# A nanobody against a DUF1488 domain-containing protein

We begin with a proline, the first of an adjacent pair in a loop of our target, a DUF1488 domain-containing protein. Four side chains of our starting nanobody gather around its ring. Every structure here is computed, and every change in binding is a prediction rather than a measurement.

The target: MPLTSGRFIGHEQDRGIIQFSMHDGAKEIPCAISTSAMDDLERGPQTRPEHREAQFTRLRDRIETRAASKYSACEFEGTPPGIVLRSIDFRG

The starting nanobody: QLQLQESGPGLVKPSETLSLTCTVSGGSVIDEKYLWGWIRQPPGKGLEWIGHIFATGSTLYNPSLENRVTISVDTSKNQFSLKLSSVTAADTAVYYCARTPFVSPDFDHRGQGTLVTVSS

In silico complex, binder last:
């Protein structure tokens, strides 16, 4: 498993995502998870924006595990290539 | 408001180092929400990603170029730069500096572009 934890960057409300990073050794890998995916994982009501960092922290192990699996499968998006997690990534 | 401006020589001799600087105004190169990068477009071809630098100073380069590319930042001047060593005619292109949100399908801002020609 090459990826290790990185930094929480922030909530980008316009796109409904949480931005964070992971590391492949010295390489920093840009990552994101949709806020709807996090709400779905907790099976709760829509989380208020000011609570999104705490929500990410609660879910961090699950989020990072799934990001690492997409990284290993080379499922990249964007420029630079990064990992984006959505609700579908946690179903099944 | 946010502006990115490329500067540097437009003509570089083969085997030498191409060196460009991007000056950022209306934003900060140390803003953790963004990455700062370089792309290029050779004549008659599509855009090619060169690399990015993170606020932490870490870099991510296109594997096809990574042994020849260095991207760096000068926080005191609010600039970031590209050095591409050992150039050939294949490196002739319009070079753009760009900003992207931490994860994005594309850049949200880029410069005007500057043509760099590699020629004897």
């Amino acid at each position: 498993m090459p990826l290790t934890s990185g930094r929480f960057i922030g909530h980008e409300q316009d796109r409904g995502i949480i931005q964070f990073s992971m590391h492949d050794g010295a390489k920093e890998i840009p990552c994101a998870i949709s806020t709807s995916a996090m709400d779905d994982l907790e099976r709760g009501p829509q989380t208020r924006p000011e609570h999104r960092e705490a929500q990410f922290t609660r879910l961090r192990d699950r989020i990072e595990t799934r990001a690492a699996s997409k990284y290993s499968a080379c499922e990249f998006e964007g420029t630079p290539p990064g990992i984006v997690l959505r609700s579908i990534d946690f179903r099944g | 408001q946010l502006q990115l401006q490329e500067s540097g020589p437009g003509l570089v001799k083969p085997s030498e180092t191409l060196s460009l600087t991007c000056t950022v105004s209306g934003g900060s190169v140390i803003d953790e929400k963004y990455l700062w990068g370089w792309i290029r477009q050779p004549p008659g071809k599509g855009l090619e990603w060169i690399g990015h630098i993170f606020a932490t100073g870490s870099t991510l380069y296109n594997p096809s170029l990574e042994n020849r590319v260095t991207i760096s930042v000068d926080t005191s001047k609010n600039q970031f730069s590209l050095k591409l060593s050992s150039v050939t005619a294949a490196d002739t292109a319009v070079y753009y500096c760009a900003r992207t949100p931490f994860v994005s399908p594309d850049f949200d801002h880029r410069g005007q572009g500057t043509l760099v020609t590699v020629s004897s």

Numbering runs sequentially along each chain. That proline is target Pro80, and its binder partners are Leu35, framework Trp49, His52 and Leu60. Elsewhere, the binder's CDR1 loop forms a salt bridge with target Arg7, CDR2 hydrogen-bonds to target Glu28, and CDR3 covers target Pro30. We compare each mutant with the best binder so far, the reference.

## 1. Leu60Met

For Leu60Met, predicted affinity is flat, so we keep the reference. Methionine rests against target Pro80 as leucine does, and one hydrophobic side chain apparently stands in for another in CDR2.

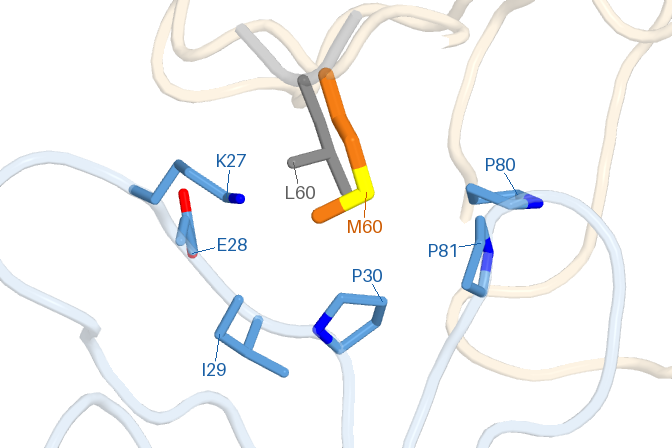
Leu60Met, with the old side chain gray, the new one orange, and target residues including Pro30 and Pro80 blue. Only one of the repeated predictions is pictured each time, with dashes for its possible hydrogen bonds; only those that persist from model to model count as bonds in the text.

## 2. Leu60Trp

When Leu60Trp enters the reference, modelled binding holds steady, and leucine stays. The larger ring trades target Pro80 for Lys27, Ile29 and Pro81, suggesting that there is room here but little to gain.

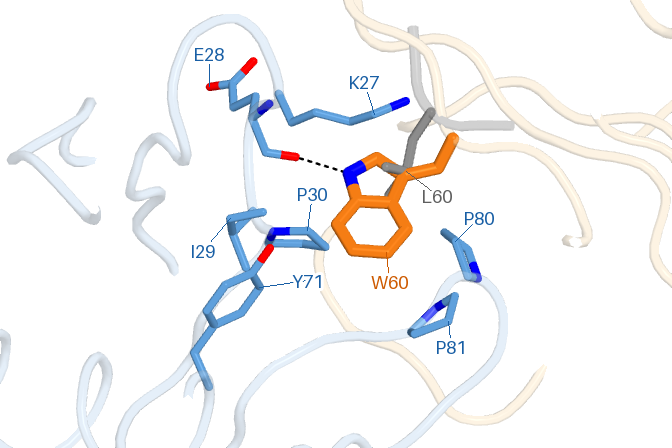
Leu60Trp with target Lys27, Ile29, Pro80 and Pro81.

## 3. Thr56Val, Leu60Asn, Val103Glu, Ser104Arg

After these substitutions, we expect far looser binding. The mutant has no reliable pose, so we reason from the old contacts. Valine cannot make Thr56's side-chain hydrogen bond to target Glu28, and Glu103 brings charge to the patch at target Pro30, Cys31 and Ala32. Either could hurt.

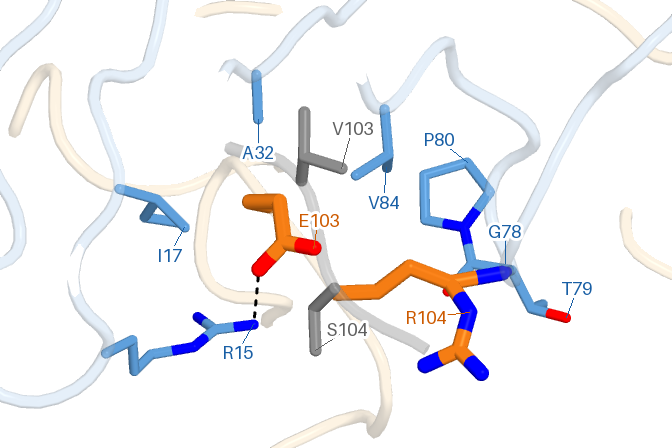
Val103Glu and Ser104Arg with target Arg15, Ala32 and Thr79.

## 4. Pro105Glu

Under Pro105Glu, computed affinity moves upward, and this mutant becomes the reference. The CDR3 proline only brushes target Arg15, Gly78 and Thr79, and glutamate brushes just Gly78. The contacts don't explain the gain, though removing proline may relax the loop.

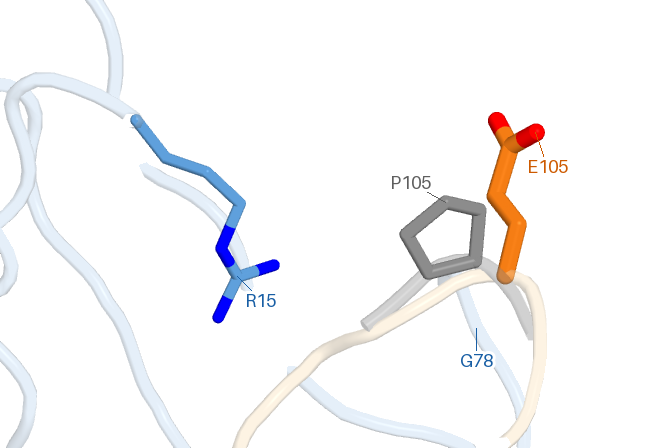
Pro105Glu with target Arg15 and Gly78.

## 5. Glu32Pro, Lys33Arg, Ser104Ala

Together, these substitutions are predicted to disfavor binding. In CDR1, Pro32 gives up the salt bridge to target Arg7, while Arg33 remains peripheral. Ala104 keeps the backbone hydrogen bond to target Thr79. The lost bridge is a plausible cause, but it isn't isolated.

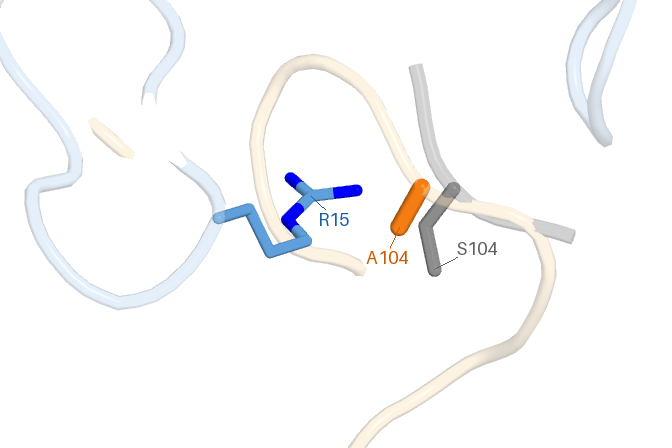
Ser104Ala with target Arg15.

## 6. Phe102Leu

For Phe102Leu, the affinity prediction is level, and phenylalanine stays. Leucine preserves this CDR3 position's contacts with target Ile9, Arg15, Gln19 and Pro30, adding a backbone hydrogen bond to Gln19. The aromatic ring seems dispensable.

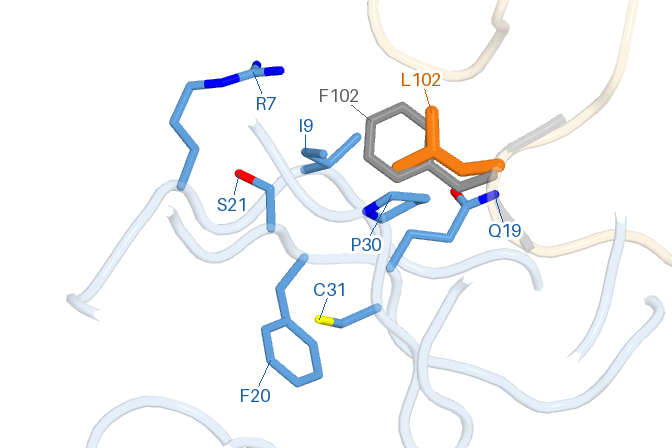
Phe102Leu with target Ile9, Gln19 and Pro30.

## 7. Ser104Asp

When we introduce Ser104Asp, modelled binding declines. The backbone bond to target Thr79 survives, which points toward the side chain. Perhaps a carboxylate is costly to accommodate here, right beside the binder's own Glu105.

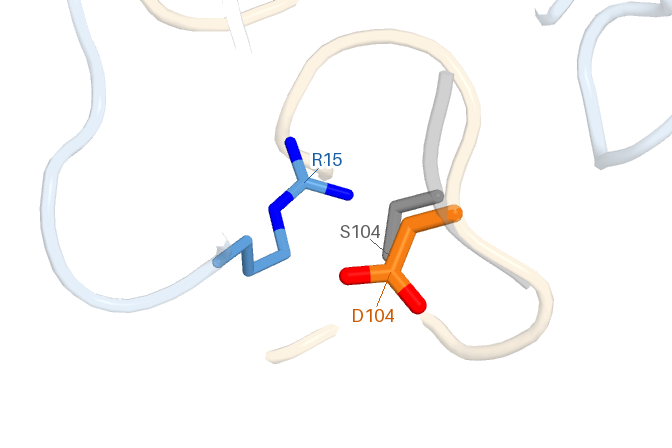
Ser104Asp with target Arg15.

## 8. Ser58Arg, Leu60Trp, Thr100Val

After this combination, the nanobody is expected to bind much more loosely. No trustworthy pose emerges. Trp60 alone is neutral in the starting design, so suspicion falls elsewhere, particularly on bulky arginine replacing a small hydrogen-bond partner of target Glu28. Thr100 only grazes target Thr79, but we cannot clear its substitution.

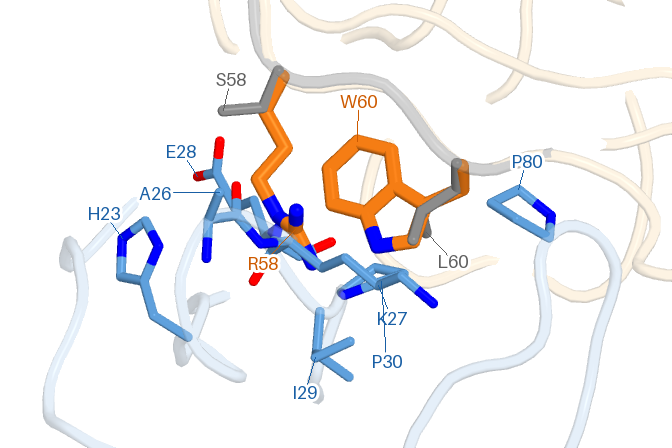
Leu60Trp and Ser58Arg, laid onto the earlier pose, with target Lys27, Glu28 and Pro80.

## 9. Phe102Ile, Ser104Gly, Glu105Asp

Under these CDR3 substitutions, predicted affinity drops steeply. Asp105 gains a salt bridge to target Arg15, but Ile102 loses its backbone bond to that arginine, and Gly104 loses the one to target Thr79. Binder Leu35 and Leu60 also leave target Pro80. One new charge pair apparently cannot pay for this rearrangement.

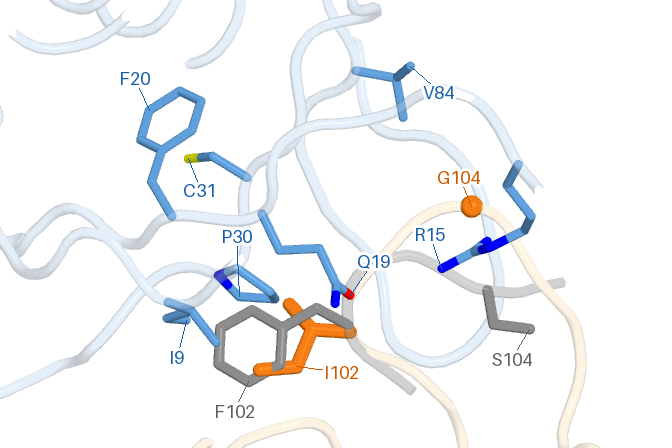
Phe102Ile and Ser104Gly with target Arg15, Gln19 and Pro30.

## 10. Leu60Lys, Phe102Ile, Ser104Gly, Glu105Asp

This set strongly disfavors modelled binding. It repeats the previous mutant and adds a charge where Leu60 meets target Lys27, Pro30 and Pro80. Repulsion between the lysines is conceivable, but the pose is too uncertain to tell.

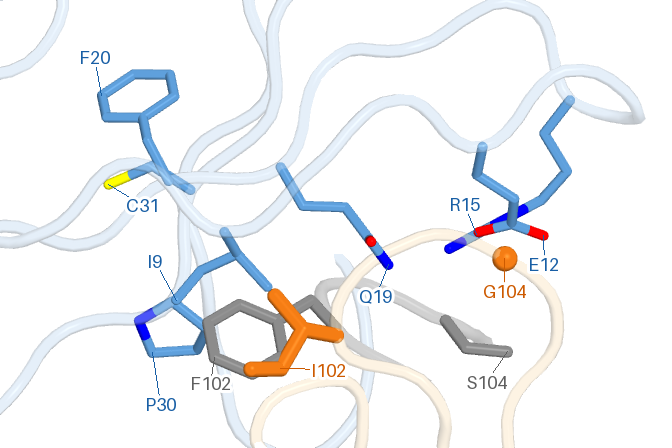
Phe102Ile and Ser104Gly, laid onto the earlier pose, with target Ile9, Arg15 and Gln19.

## 11. Lys33Arg, Phe54Trp, Phe102Trp, Val103Phe

For this mutant, predicted affinity is down. Trp102 and Phe103 add contacts with target Phe20 and Gly82, respectively. However, Trp54 loses target Glu28, and binder Trp49 loses target Thr79 and Pro80. The added bulk may unseat other parts of the interface.

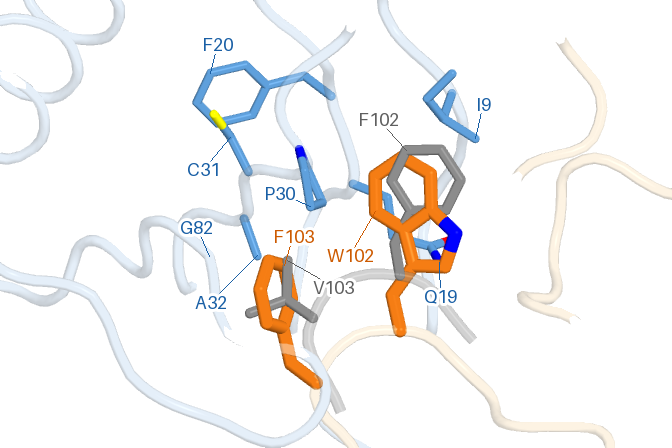
Val103Phe and Phe102Trp with target Phe20, Pro30 and Gly82.

## 12. Glu32Tyr

When Glu32Tyr goes into the reference, computed binding weakens. Tyrosine lies against target Ile9, but the salt bridge to target Arg7 is gone. With only one substitution, we have cleaner evidence that the charge pair matters.

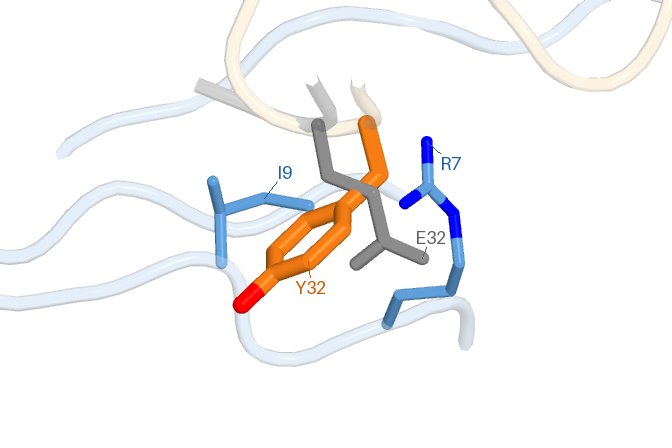
Glu32Tyr with target Arg7 and Ile9.

## 13. Glu32His, Thr100Ser, Ser104Pro

After these changes, we expect much weaker binding, and the mutant cannot be placed with confidence. His32 removes the acid facing target Arg7. Pro104 constrains the backbone and lacks an amide hydrogen, which could disrupt pairing with target Thr79.

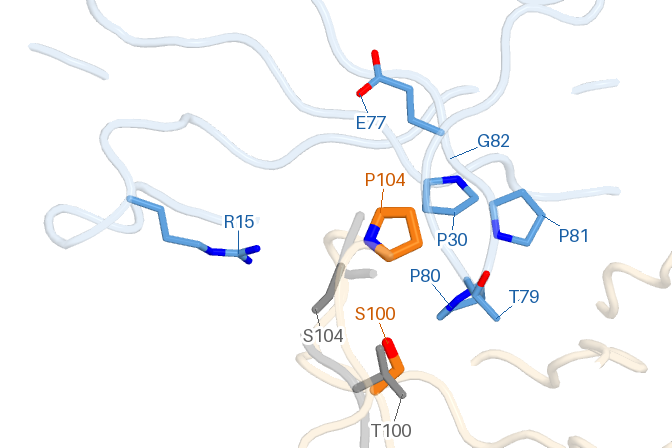
Ser104Pro and Thr100Ser with target Arg15, Thr79 and Pro80.

## 14. Lys33Arg, Leu60Ile, Phe102Leu, Ser104Ala

Under this combination, predicted affinity rises, and all four substitutions join Glu105 in the reference. Arg33 stays peripheral, while Ile60 keeps target Pro30 and Pro80 but releases Lys27. Leu102 adds a backbone bond to target Gln19, and Ala104 retains the one to target Thr79. Since Phe102Leu alone is neutral and the others aren't isolated, the credit belongs to the group.

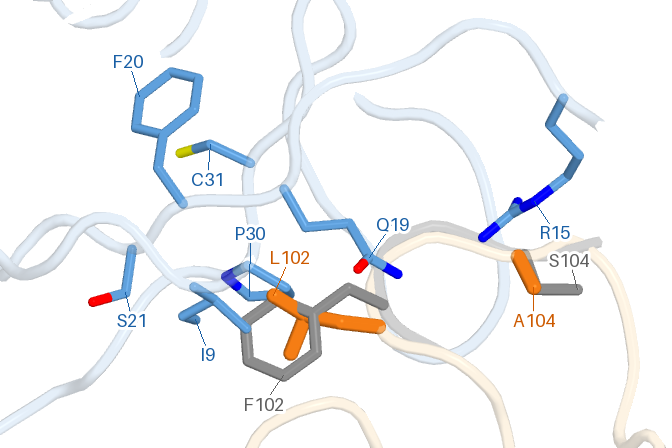
Phe102Leu and Ser104Ala with target Arg15, Gln19 and Pro30.

## 15. Glu32Ala, Phe54Leu, Ala104Asn, Glu105Tyr

These substitutions heavily disfavor predicted binding, leaving no dependable pose. They remove two acids, including the partner of target Arg7, along with the ring that covers target Glu28 and Pro30. We cannot apportion the damage.

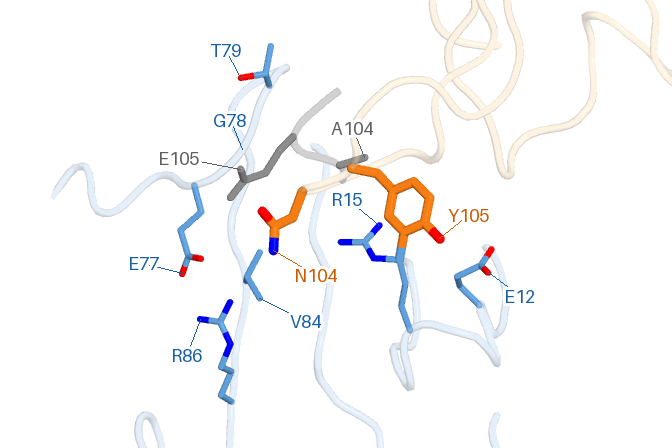
Ala104Asn and Glu105Tyr with target Arg15, Gly78 and Thr79.

## 16. Glu32Gln, Ser58Tyr, Pro101Tyr, Ala104Thr

For this set, computed affinity is sharply down, and the pose is again unresolved. Gln32 has no charge to offer target Arg7, and Tyr58 may crowd target Glu28. The two CDR3 changes could also reshape that loop.

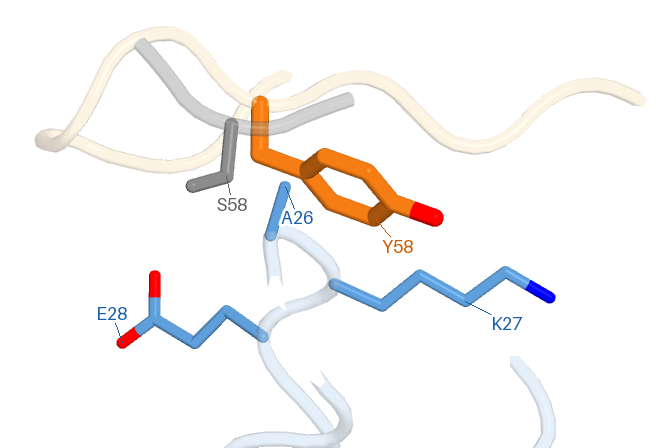
Ser58Tyr with target Ala26, Lys27 and Glu28.

## 17. Ile30Ser, Ala55Ser, Phe107Pro

When these substitutions are introduced, one in each CDR, modelled binding improves, and we carry all three forward. None of these positions steadily touches the target in either the reference or the mutant. Binder Thr56 regains target Arg7, and binder Val103 regains target Val84, so the effect may be indirect, through loop shape.

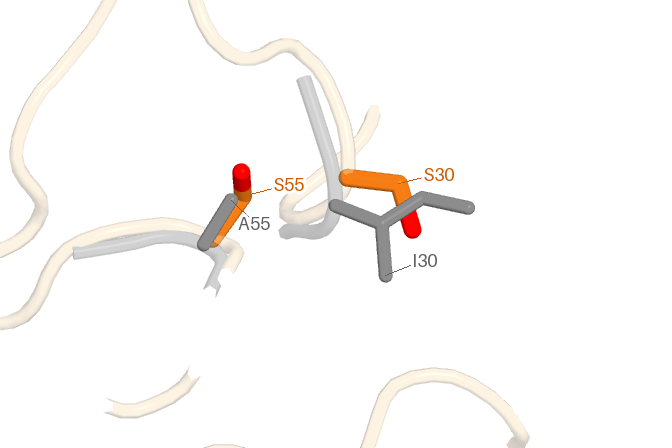
Ala55Ser and Ile30Ser, with no target residue close enough to draw.

## 18. Glu32Val

After Glu32Val, we expect looser binding, so glutamate stays. Like tyrosine, valine exchanges the salt bridge to target Arg7 for contact with target Ile9. Packing again seems a poor replacement for charge.

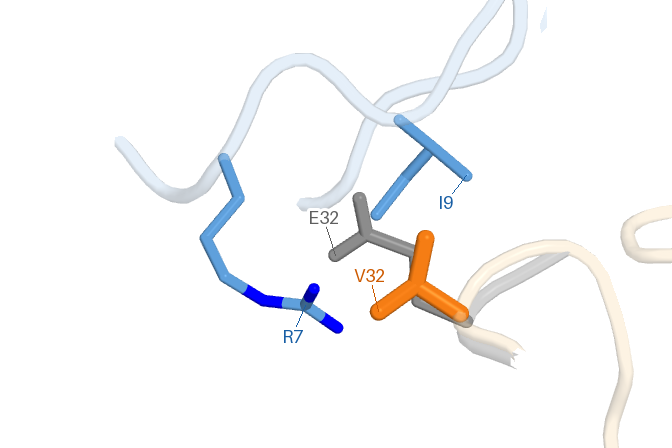
Glu32Val with target Arg7 and Ile9.

## What this target wants

Our best design is mutant 17, predicted to bind far better than the start, with a confidently modelled interface. It carries Ile30Ser, Lys33Arg, Ala55Ser, Leu60Ile, Phe102Leu, Ser104Ala, Pro105Glu and Phe107Pro.

Its sequence: QLQLQESGPGLVKPSETLSLTCTVSGGSVSDERYLWGWIRQPPGKGLEWIGHIFSTGSTIYNPSLENRVTISVDTSKNQFSLKLSSVTAADTAVYYCARTPLVAEDPDHRGQGTLVTVSS

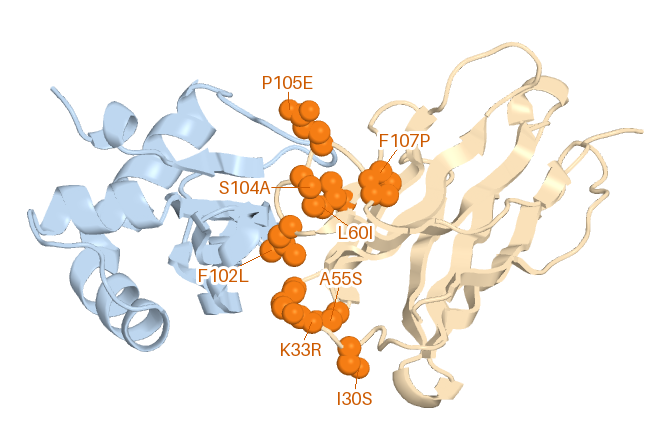
The final complex, with the target pale blue, the binder pale orange, and substituted side chains as orange spheres.

The predictions favor glutamate at binder position 32, facing target Arg7. The best design also keeps the small hydroxyl side chains of Thr56 and Ser58 beside target Glu28, Phe54 over target Pro30, and Leu35, Trp49 and His52 around target Pro80, though none is tested alone. Binder position 60 accepts several hydrophobic shapes.

In CDR3, the predictions favor leucine or phenylalanine at 102, valine at 103, and alanine or serine at 104, preserving backbone hydrogen bonds to target Arg15 and Thr79. At 105, they prefer glutamate to proline.

They argue against losing the binder's acid at 32 or adding one at 104. Less directly, from combined substitutions, they discourage glycine or proline at 104, bulk at 58, charge at 60 or 103, and enlarging several interface side chains at once.